A site made largely of nonpolar side chains, bordered by an exposed strand and by arginines, poses a mixed chemical problem: a partner must bury hydrocarbon while accommodating backbone polar groups and charge. Such a site, on a LytTR family transcriptional regulator from Sporolactobacillus, was the target of a 64-residue minibinder. Every structure, and every gain, loss or lack of effect described here, was estimated by computation and not measured.

Target sequence: MKLNMDIDPEIKEESVTVRARQITEEVEQIRRIVEEGGSITNIPVIKEDRQYILLLQHVSHVLTESGKTLAVSGKEKYVYKYSLKYFETHVDSGCFVRISKYCLANIAWMDYFEAGFSGNLLLNFKNGWKETVSRKYVAGLRKRLF

Starting binder sequence: QNIEVKIRFIIKDGKLFVSAEGFDYDTGHRVDVPPTEVSFDEIYDIMEMLEKLLKKALEELAKQ

A model of the two together, with the target as the first chain:
């Protein structure tokens, strides 16, 4: 199989064309990347100067804390290299929902909500973490959950 | 005035349920709200209402 690349910053819509005599395993792999969104399933992260690969299905939430973007998996917080906005727009494939200015929550990891101090709303995750839900994001959250 | 109110929202079968518990540490009285279906759009209003309602109920019990 030969690769031809036509890189043009002026295009409006990106595409892949596969020319093949039949559907092979290679062609099917390319189809999965393109039609399934080329979905990113893992991210490189850092903890204590060590690099790790996290599976996104194990990440409960991604948040901004003290100027750093953190991905939370299990009981641990890992540093993500890029911004929360970059994660939201270029990495997430629809598994996360924004619950505040500072936090994207993985829907699969949500457990329950509770009243916090001073009338705020807290989201409890299945791994025991808690994060604030801002009133501004409640309508978007409802649309994703109901 | 040593009253604690706990309010929790759980999603079950595509529906939102609230439950709540009030406890007065001075008297030992307790008041509960059993799981009740509510709207997600009302979540903040419900938290405010239940906080006030349970505190009022425990305050009335303390007068007996």
């Amino acid at each position: 199989m030969k690769l031809n690349m036509d890189i043009d910053p002026e295009i409006k819509e990106e595409s892949v064309t596969v020319r093949a005599r039949q559907i092979t395993e290679e062609v099917e792999q390319i189809r999965r990347i393109v039609e399934e969104g080329g979905s990113i399933t893992n991210i490189p992260v850092i903890k204590e100067d060590r690099q790790y690969i996290l599976l996104l299905q194990h990440v409960s939430h991604v948040l901004t804390e003290s100027g750093k973007t953190l991905a939370v998996s299990g009981k641990e917080k890992y540093v993500y290299k890029y911004s929360l906005k970059y994660f939201e727009t270029h990495v997430d494939s629809g598994c996360f929902v924004r619950i505040s200015k500072y936090c994207l929550a993985n829907i699969a990891w949500m457990d329950y909500f509770e009243a916090g101090f001073s009338g705020n709303l807290l989201l409890n995750f299945k791994n025991g973490w808690k994060e604030t839900v801002s009133r501004k994001y409640v309508a978007g959250l409802r649309k994703r959950l109901f | 005035q040593n009253i604690e109110v706990k309010i929790r929202f759980i999603i079950k079968d595509g529906k939102l349920f609230v439950s709540a518990e009030g406890f007065d540490y001075d008297t030992g009285h307790r008041v509960d709200v059993p799981p009740t279906e509510v709207s997600f759009d009302e979540i903040y209003d419900i938290m405010e209402m239940l906080e006030k309602l349970l505190k009022k109920a425990l305050e009335e019990l303390a007068k007996q």

In the starting model, binder Ile7 and Phe9 formed backbone hydrogen bonds with target Ala115 and Phe113, pairing two strands. The binder's loop residue Phe40 lay among target Phe113, Val138, Leu141, Arg142 and Phe146, and its helix covered target Leu121. Each step edited the incumbent, the best design so far, and was compared with it. Below, residues numbered above 64 are the target's and all others the binder's.

The first step, p.Arg8Ser + p.Ile10Leu + p.Tyr44His, was predicted to weaken binding greatly. Arg8 had rested on Tyr112, which Ile10 only grazed, while helical Tyr44 had contacted Leu121, Arg135 and Val138 and hydrogen-bonded to the target backbone. Smaller, polar replacements at 8 and 44 may have covered less surface, but no reliable complex emerged and the edits could not be separated.

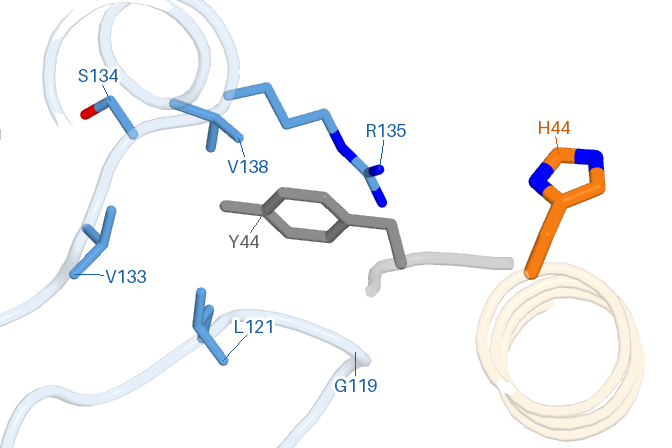
Binder p.Tyr44His, overlaid on the earlier pose, near target Leu121, Arg135 and Val138, with the old side chain gray, the new one orange and target residues blue. The close-ups each come from a single predicted structure, whose polar contacts are dashed; a bond that most other predictions lack is treated as absent in the text.

With p.Lys15Met, computed binding went down sharply. Lys15, on the second strand, had only brushed Phe146, so its contacts did not explain why the variant lacked a dependable pose.

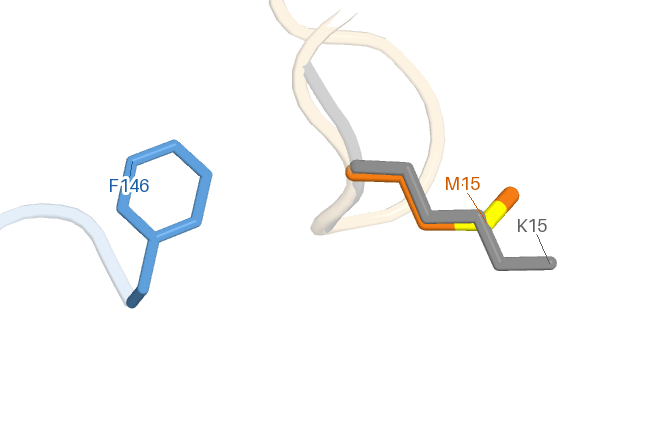
Binder p.Lys15Met beside target Phe146.

The edit p.Ile11Leu was predicted to be strongly deleterious. Ile11, on the first strand, had packed against Leu145 and Phe146, and the variant's placement was uncertain. Leucine is equally large and nonpolar, so isoleucine's β-branching, which suits strands, may have mattered.

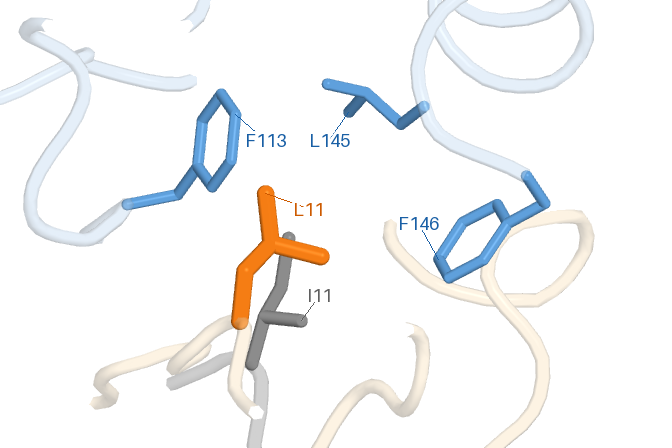
Binder p.Ile11Leu near target Phe113, Leu145 and Phe146.

The variant p.Arg8Leu + p.Asp41Glu + p.Met47Leu was expected to be a much weaker binder, and could not be placed with confidence. It altered the contact with Tyr112, lengthened the loop acid that formed a salt bridge with Arg142, and put a branched residue where flexible Met47 had lain across Ala115 and Leu121. Any of these could have been responsible.

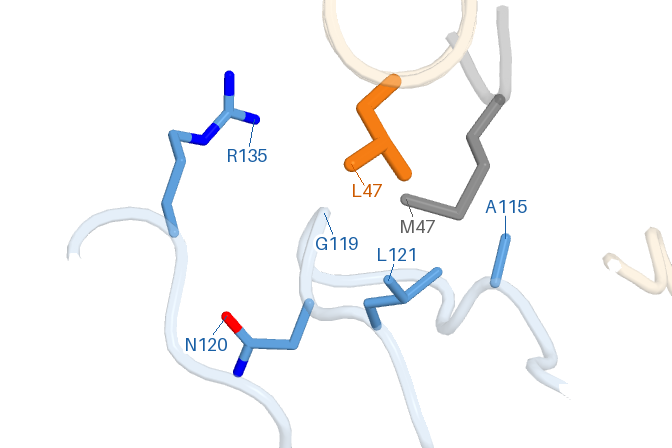
Binder p.Met47Leu near target Ala115 and Leu121.

Computed binding fell steeply with p.Phe40Val, and no credible pose remained. Valine probably could not span the nonpolar pocket that the ring had occupied between Phe113 and the helix bearing Val138, Leu141 and Arg142.

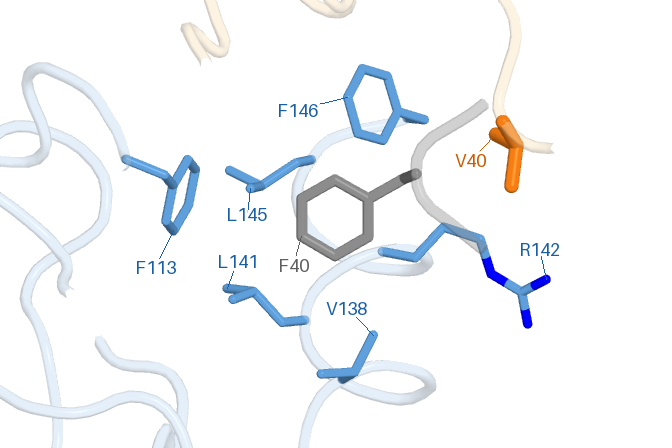
Binder p.Phe40Val, overlaid on the earlier pose, among target Phe113, Val138, Leu141 and Phe146.

Next, p.Ile43Ala was predicted to weaken binding severely. Ile43 had reached from the binder's helix to Leu121. The new complex was too uncertain to inspect, but a lone methyl group would plausibly have left a gap there.

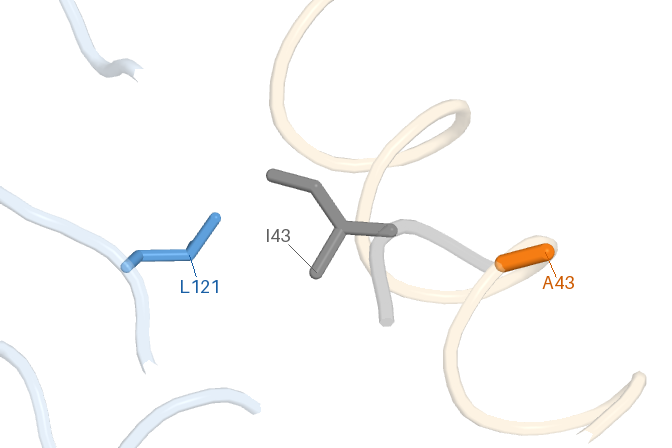
Binder p.Ile43Ala facing target Leu121.

The combination p.Phe9Tyr + p.Ile43Val + p.Met47Tyr was predicted to be highly deleterious, leaving the binding mode unresolved. All three original residues had touched Leu121, and Phe9 also lay against Phe113. Adding two hydroxyls and shortening one side chain may together have disturbed this nonpolar cluster.

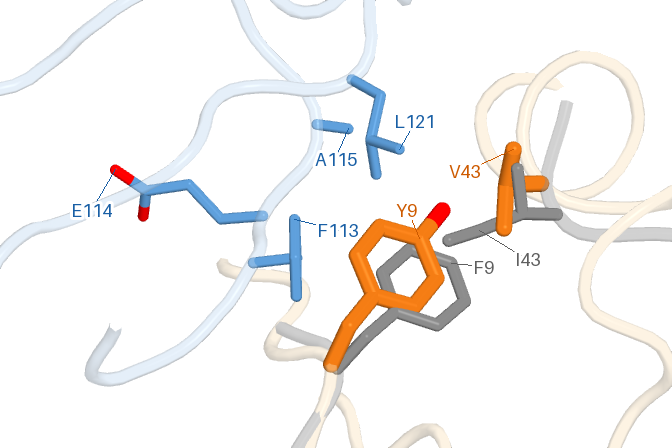
Binder p.Phe9Tyr + p.Ile43Val near target Phe113 and Leu121.

With p.Ile43Trp, the design was expected to be a far weaker binder and had no trustworthy pose. The indole probably crowded the space beside Leu121. Taken with the alanine result, this suggested that position 43 needed an intermediate size.

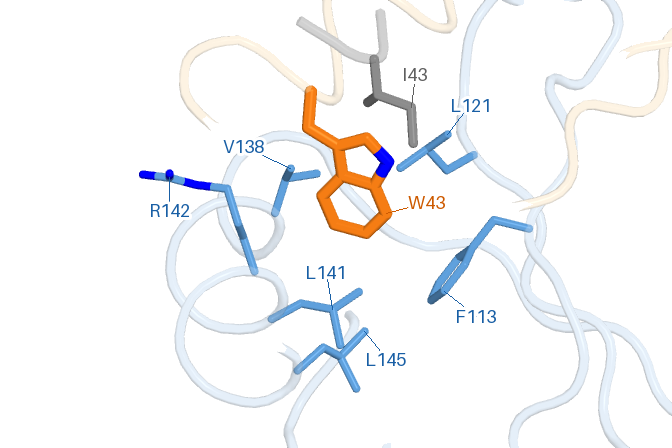
Binder p.Ile43Trp near target Phe113, Leu121 and Val138.

For p.Lys15Leu + p.Tyr44Asn + p.Met47Thr, computed binding dropped heavily. Short polar groups replaced two helix residues that had covered Leu121, a likely cost. However, no firm pose was found, and Lys15 had already proved sensitive on its own.

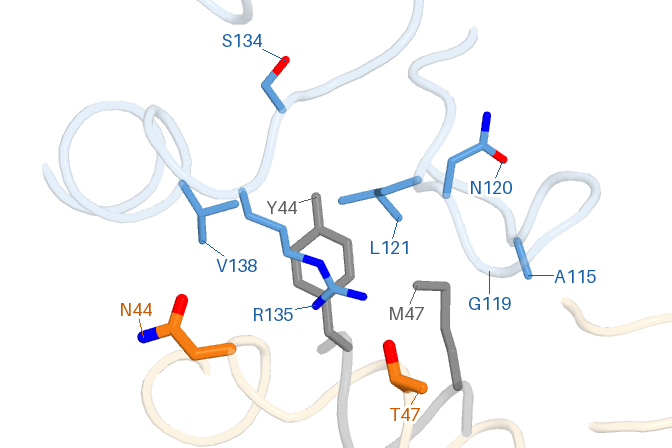
Binder p.Tyr44Asn + p.Met47Thr, overlaid on the earlier pose, near target Ala115, Leu121 and Val138.

The single edit p.Leu16Asn was predicted to weaken binding substantially. Leu16, on the second strand, had leaned on Phe146. An amide is a poor substitute for hydrocarbon against a phenyl ring, which may explain the loss of a well-defined complex.

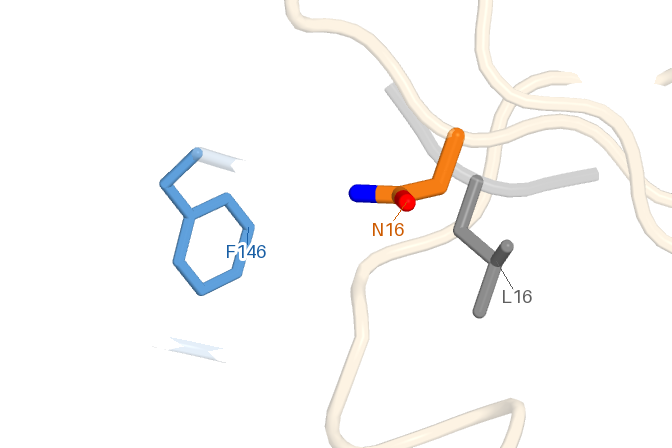
Binder p.Leu16Asn beside target Phe146.

The step p.His29Asn + p.Phe40Met + p.Asp41Leu was predicted to be very deleterious. His29, on the third strand, had made no persistent target contact, whereas the loop edits removed both the pocket ring and the salt bridge to Arg142. Without a reliable pose or separate variants, their shares remained unknown.

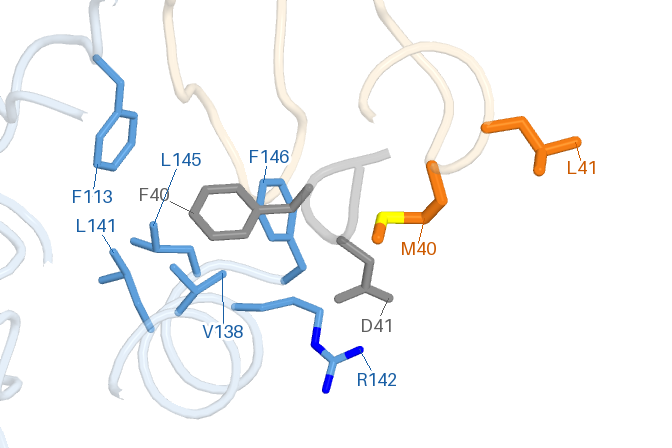
Binder p.Phe40Met + p.Asp41Leu, overlaid on the earlier pose, near target Phe113, Val138 and Arg142.

After p.Ile7Arg, computed binding went down by a wide margin, and docking became uncertain. Ile7 had met Ala115 through both backbone and side chain. Arginine could in principle keep the hydrogen bond, so its long, charged side chain was the likelier difficulty.

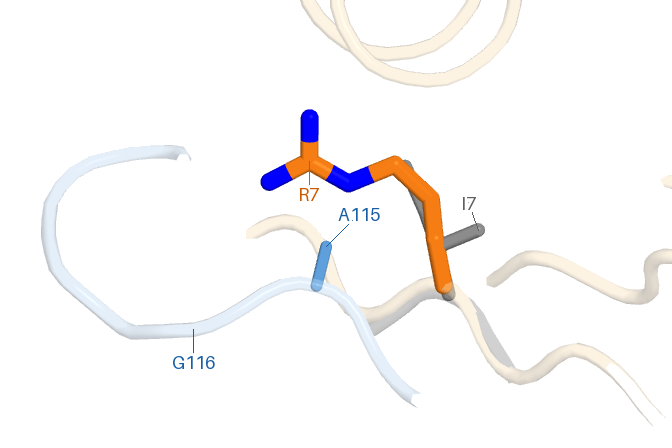
Binder p.Ile7Arg near target Ala115 and Gly116.

Introducing p.Phe40Ile was predicted to weaken binding drastically, again without a convincing pose. Like valine, isoleucine kept the pocket residue nonpolar but presumably lacked the reach and flat face of phenylalanine.

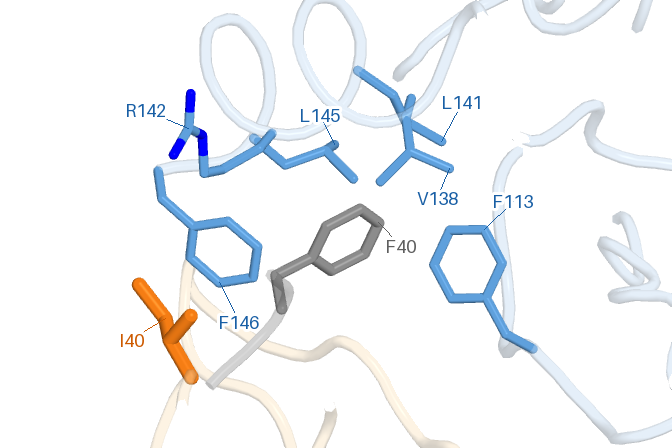
Binder p.Phe40Ile, overlaid on the earlier pose, among target Phe113, Val138, Leu141 and Phe146.

The variant p.Lys15Val + p.Phe40Trp + p.Met47Val was expected to be a weaker binder. Val15 still only skimmed Phe146. Trp40 kept the pocket contacts, added Leu121 and Leu145, and hydrogen-bonded to the Val138 backbone. However, Val47 retained only Ala115, Phe9 lost its packing on Phe113 and Leu121, and Tyr44 exchanged Leu121 for Gly119. The larger ring may have gained contacts at its neighbours' expense, although its effect was not isolated.

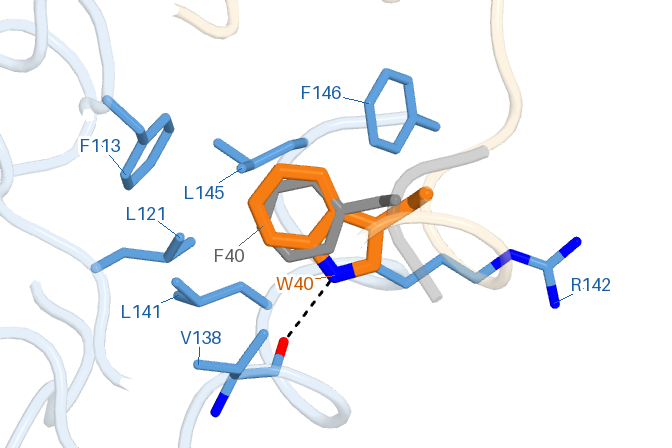
Binder p.Phe40Trp among target Phe113, Leu121, Val138 and Leu145.

The edits p.Ile7Leu + p.Ile11Arg + p.Leu16Ala were predicted to be severely deleterious, and the complex was poorly determined. Besides reshaping the contact with Ala115, they introduced a charge and a truncation where the binder had covered Leu145 and Phe146, plausibly spoiling that nonpolar patch.

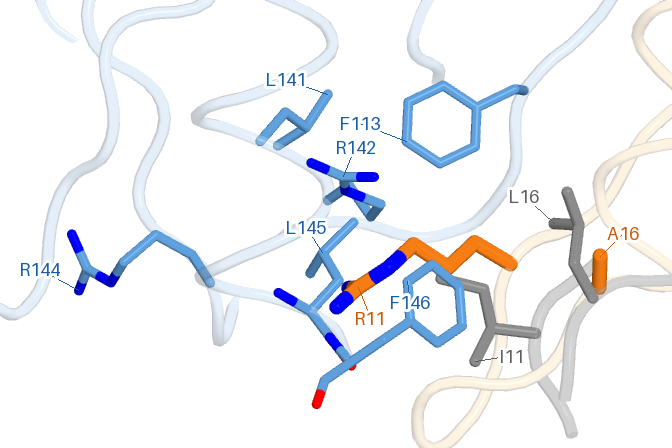
Binder p.Ile11Arg + p.Leu16Ala, overlaid on the earlier pose, near target Leu145 and Phe146.

With p.Tyr44Phe, computed binding went up, and this variant replaced the starting design as the incumbent. Phe44 preserved the packing against Leu121, Arg135 and Val138 while giving up the hydrogen bonds to the backbone of Val133 and Arg135. Those bonds may not have repaid the cost of removing water from the hydroxyl, consistent with a position that preferred a large nonpolar ring.

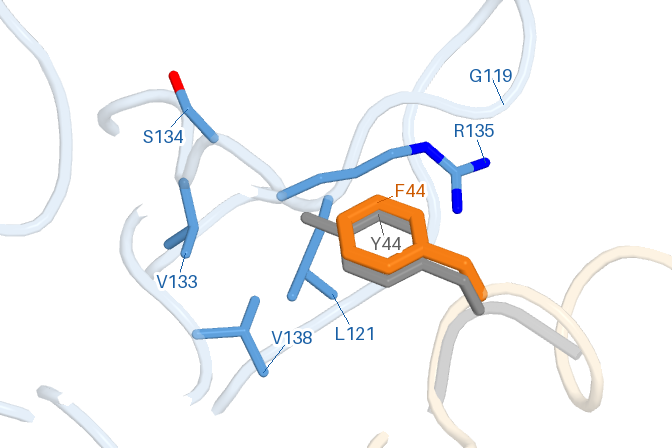
Binder p.Tyr44Phe near target Leu121, Val133, Arg135 and Val138.

On that background, p.Ile10Val + p.Asp41Leu + p.Lys56Asp was predicted to be beneficial, and all three edits were carried forward. Val10 still only grazed Tyr112, and helix position 56 had no steady target contact before or after. Leu41 surrendered the salt bridge but packed against Ala139 as well as Arg142, while Ile43 gained Val138 and Phe44 gained Ser134. Broader packing may have outweighed the ion pair, though no single edit could be credited. Leu41 had also appeared in a variant predicted to be much weaker, where Phe40 was replaced as well.

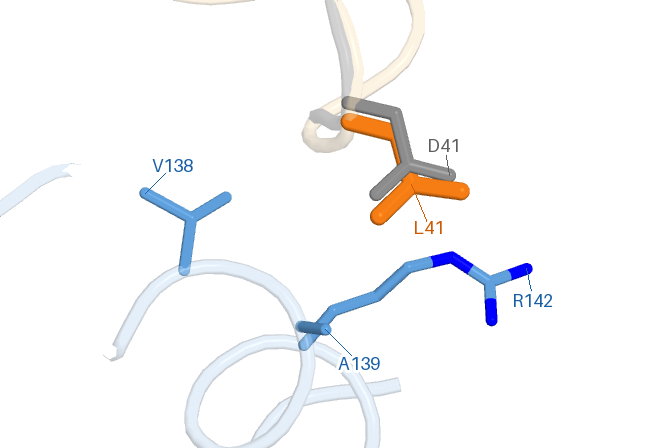
Binder p.Asp41Leu near target Val138, Ala139 and Arg142.

Applied to this new incumbent, p.Leu16Ile + p.Phe40Tyr + p.Leu41Glu was predicted to weaken binding greatly. It changed the branching against Phe146, added a hydroxyl to the pocket ring, and put an acid where leucine had covered Ala139 and Arg142. The added polarity may have been costly, but with no secure pose the cause remained open.

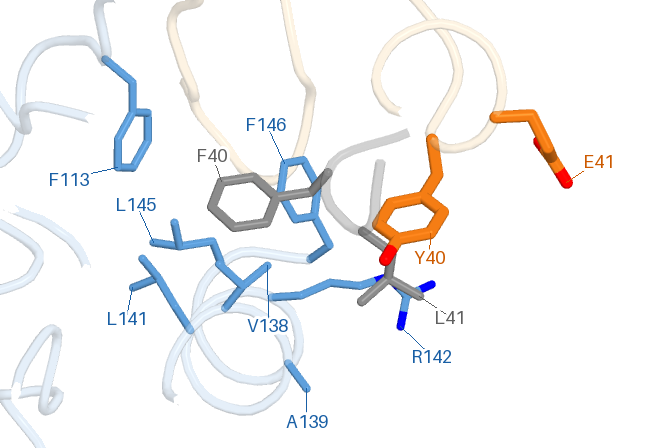
Binder p.Phe40Tyr + p.Leu41Glu, overlaid on the earlier pose, near target Phe113, Ala139 and Arg142.

The best design therefore carried p.Ile10Val + p.Asp41Leu + p.Tyr44Phe + p.Lys56Asp. Its interface was modelled with confidence, and it was expected to be a far stronger binder than the start.

Final binder sequence: QNIEVKIRFVIKDGKLFVSAEGFDYDTGHRVDVPPTEVSFLEIFDIMEMLEKLLKDALEELAKQ

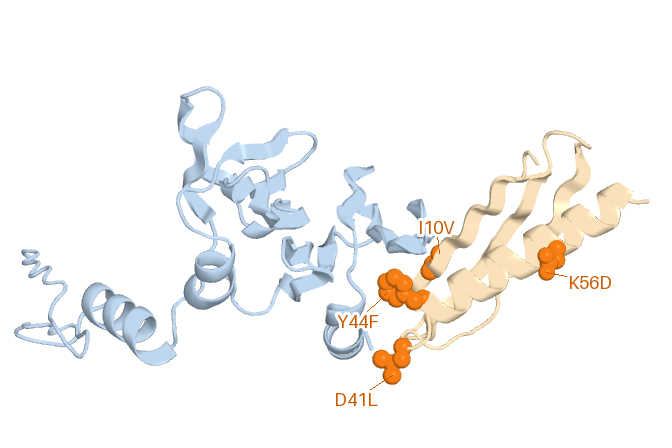
The whole final complex, with the target pale blue, the binder pale orange and side chains differing from the start as orange spheres.

For this target, the predictions favored a paired strand supported by closely fitted nonpolar side chains. Binder Ile7 and Phe9 held the strand against target Ala115 and Phe113, Arg8 rested on Tyr112, and Ile11 and Leu16 covered the Leu145 and Phe146 patch. Position 40 did best as phenylalanine in the pocket. Around Leu121, the preferred set was a medium-sized isoleucine at 43, a ring without a hydroxyl at 44 and methionine at 47, although 47 was never varied alone. Leucine at 41 was compatible with improved predicted binding, so the salt bridge to Arg142 appeared dispensable. The predictions argued against branched aliphatic residues at 40, very small or very large ones at 43, charge at 7 and an amide at 16. They also discouraged the seemingly mild changes to leucine at 11 and methionine at 15.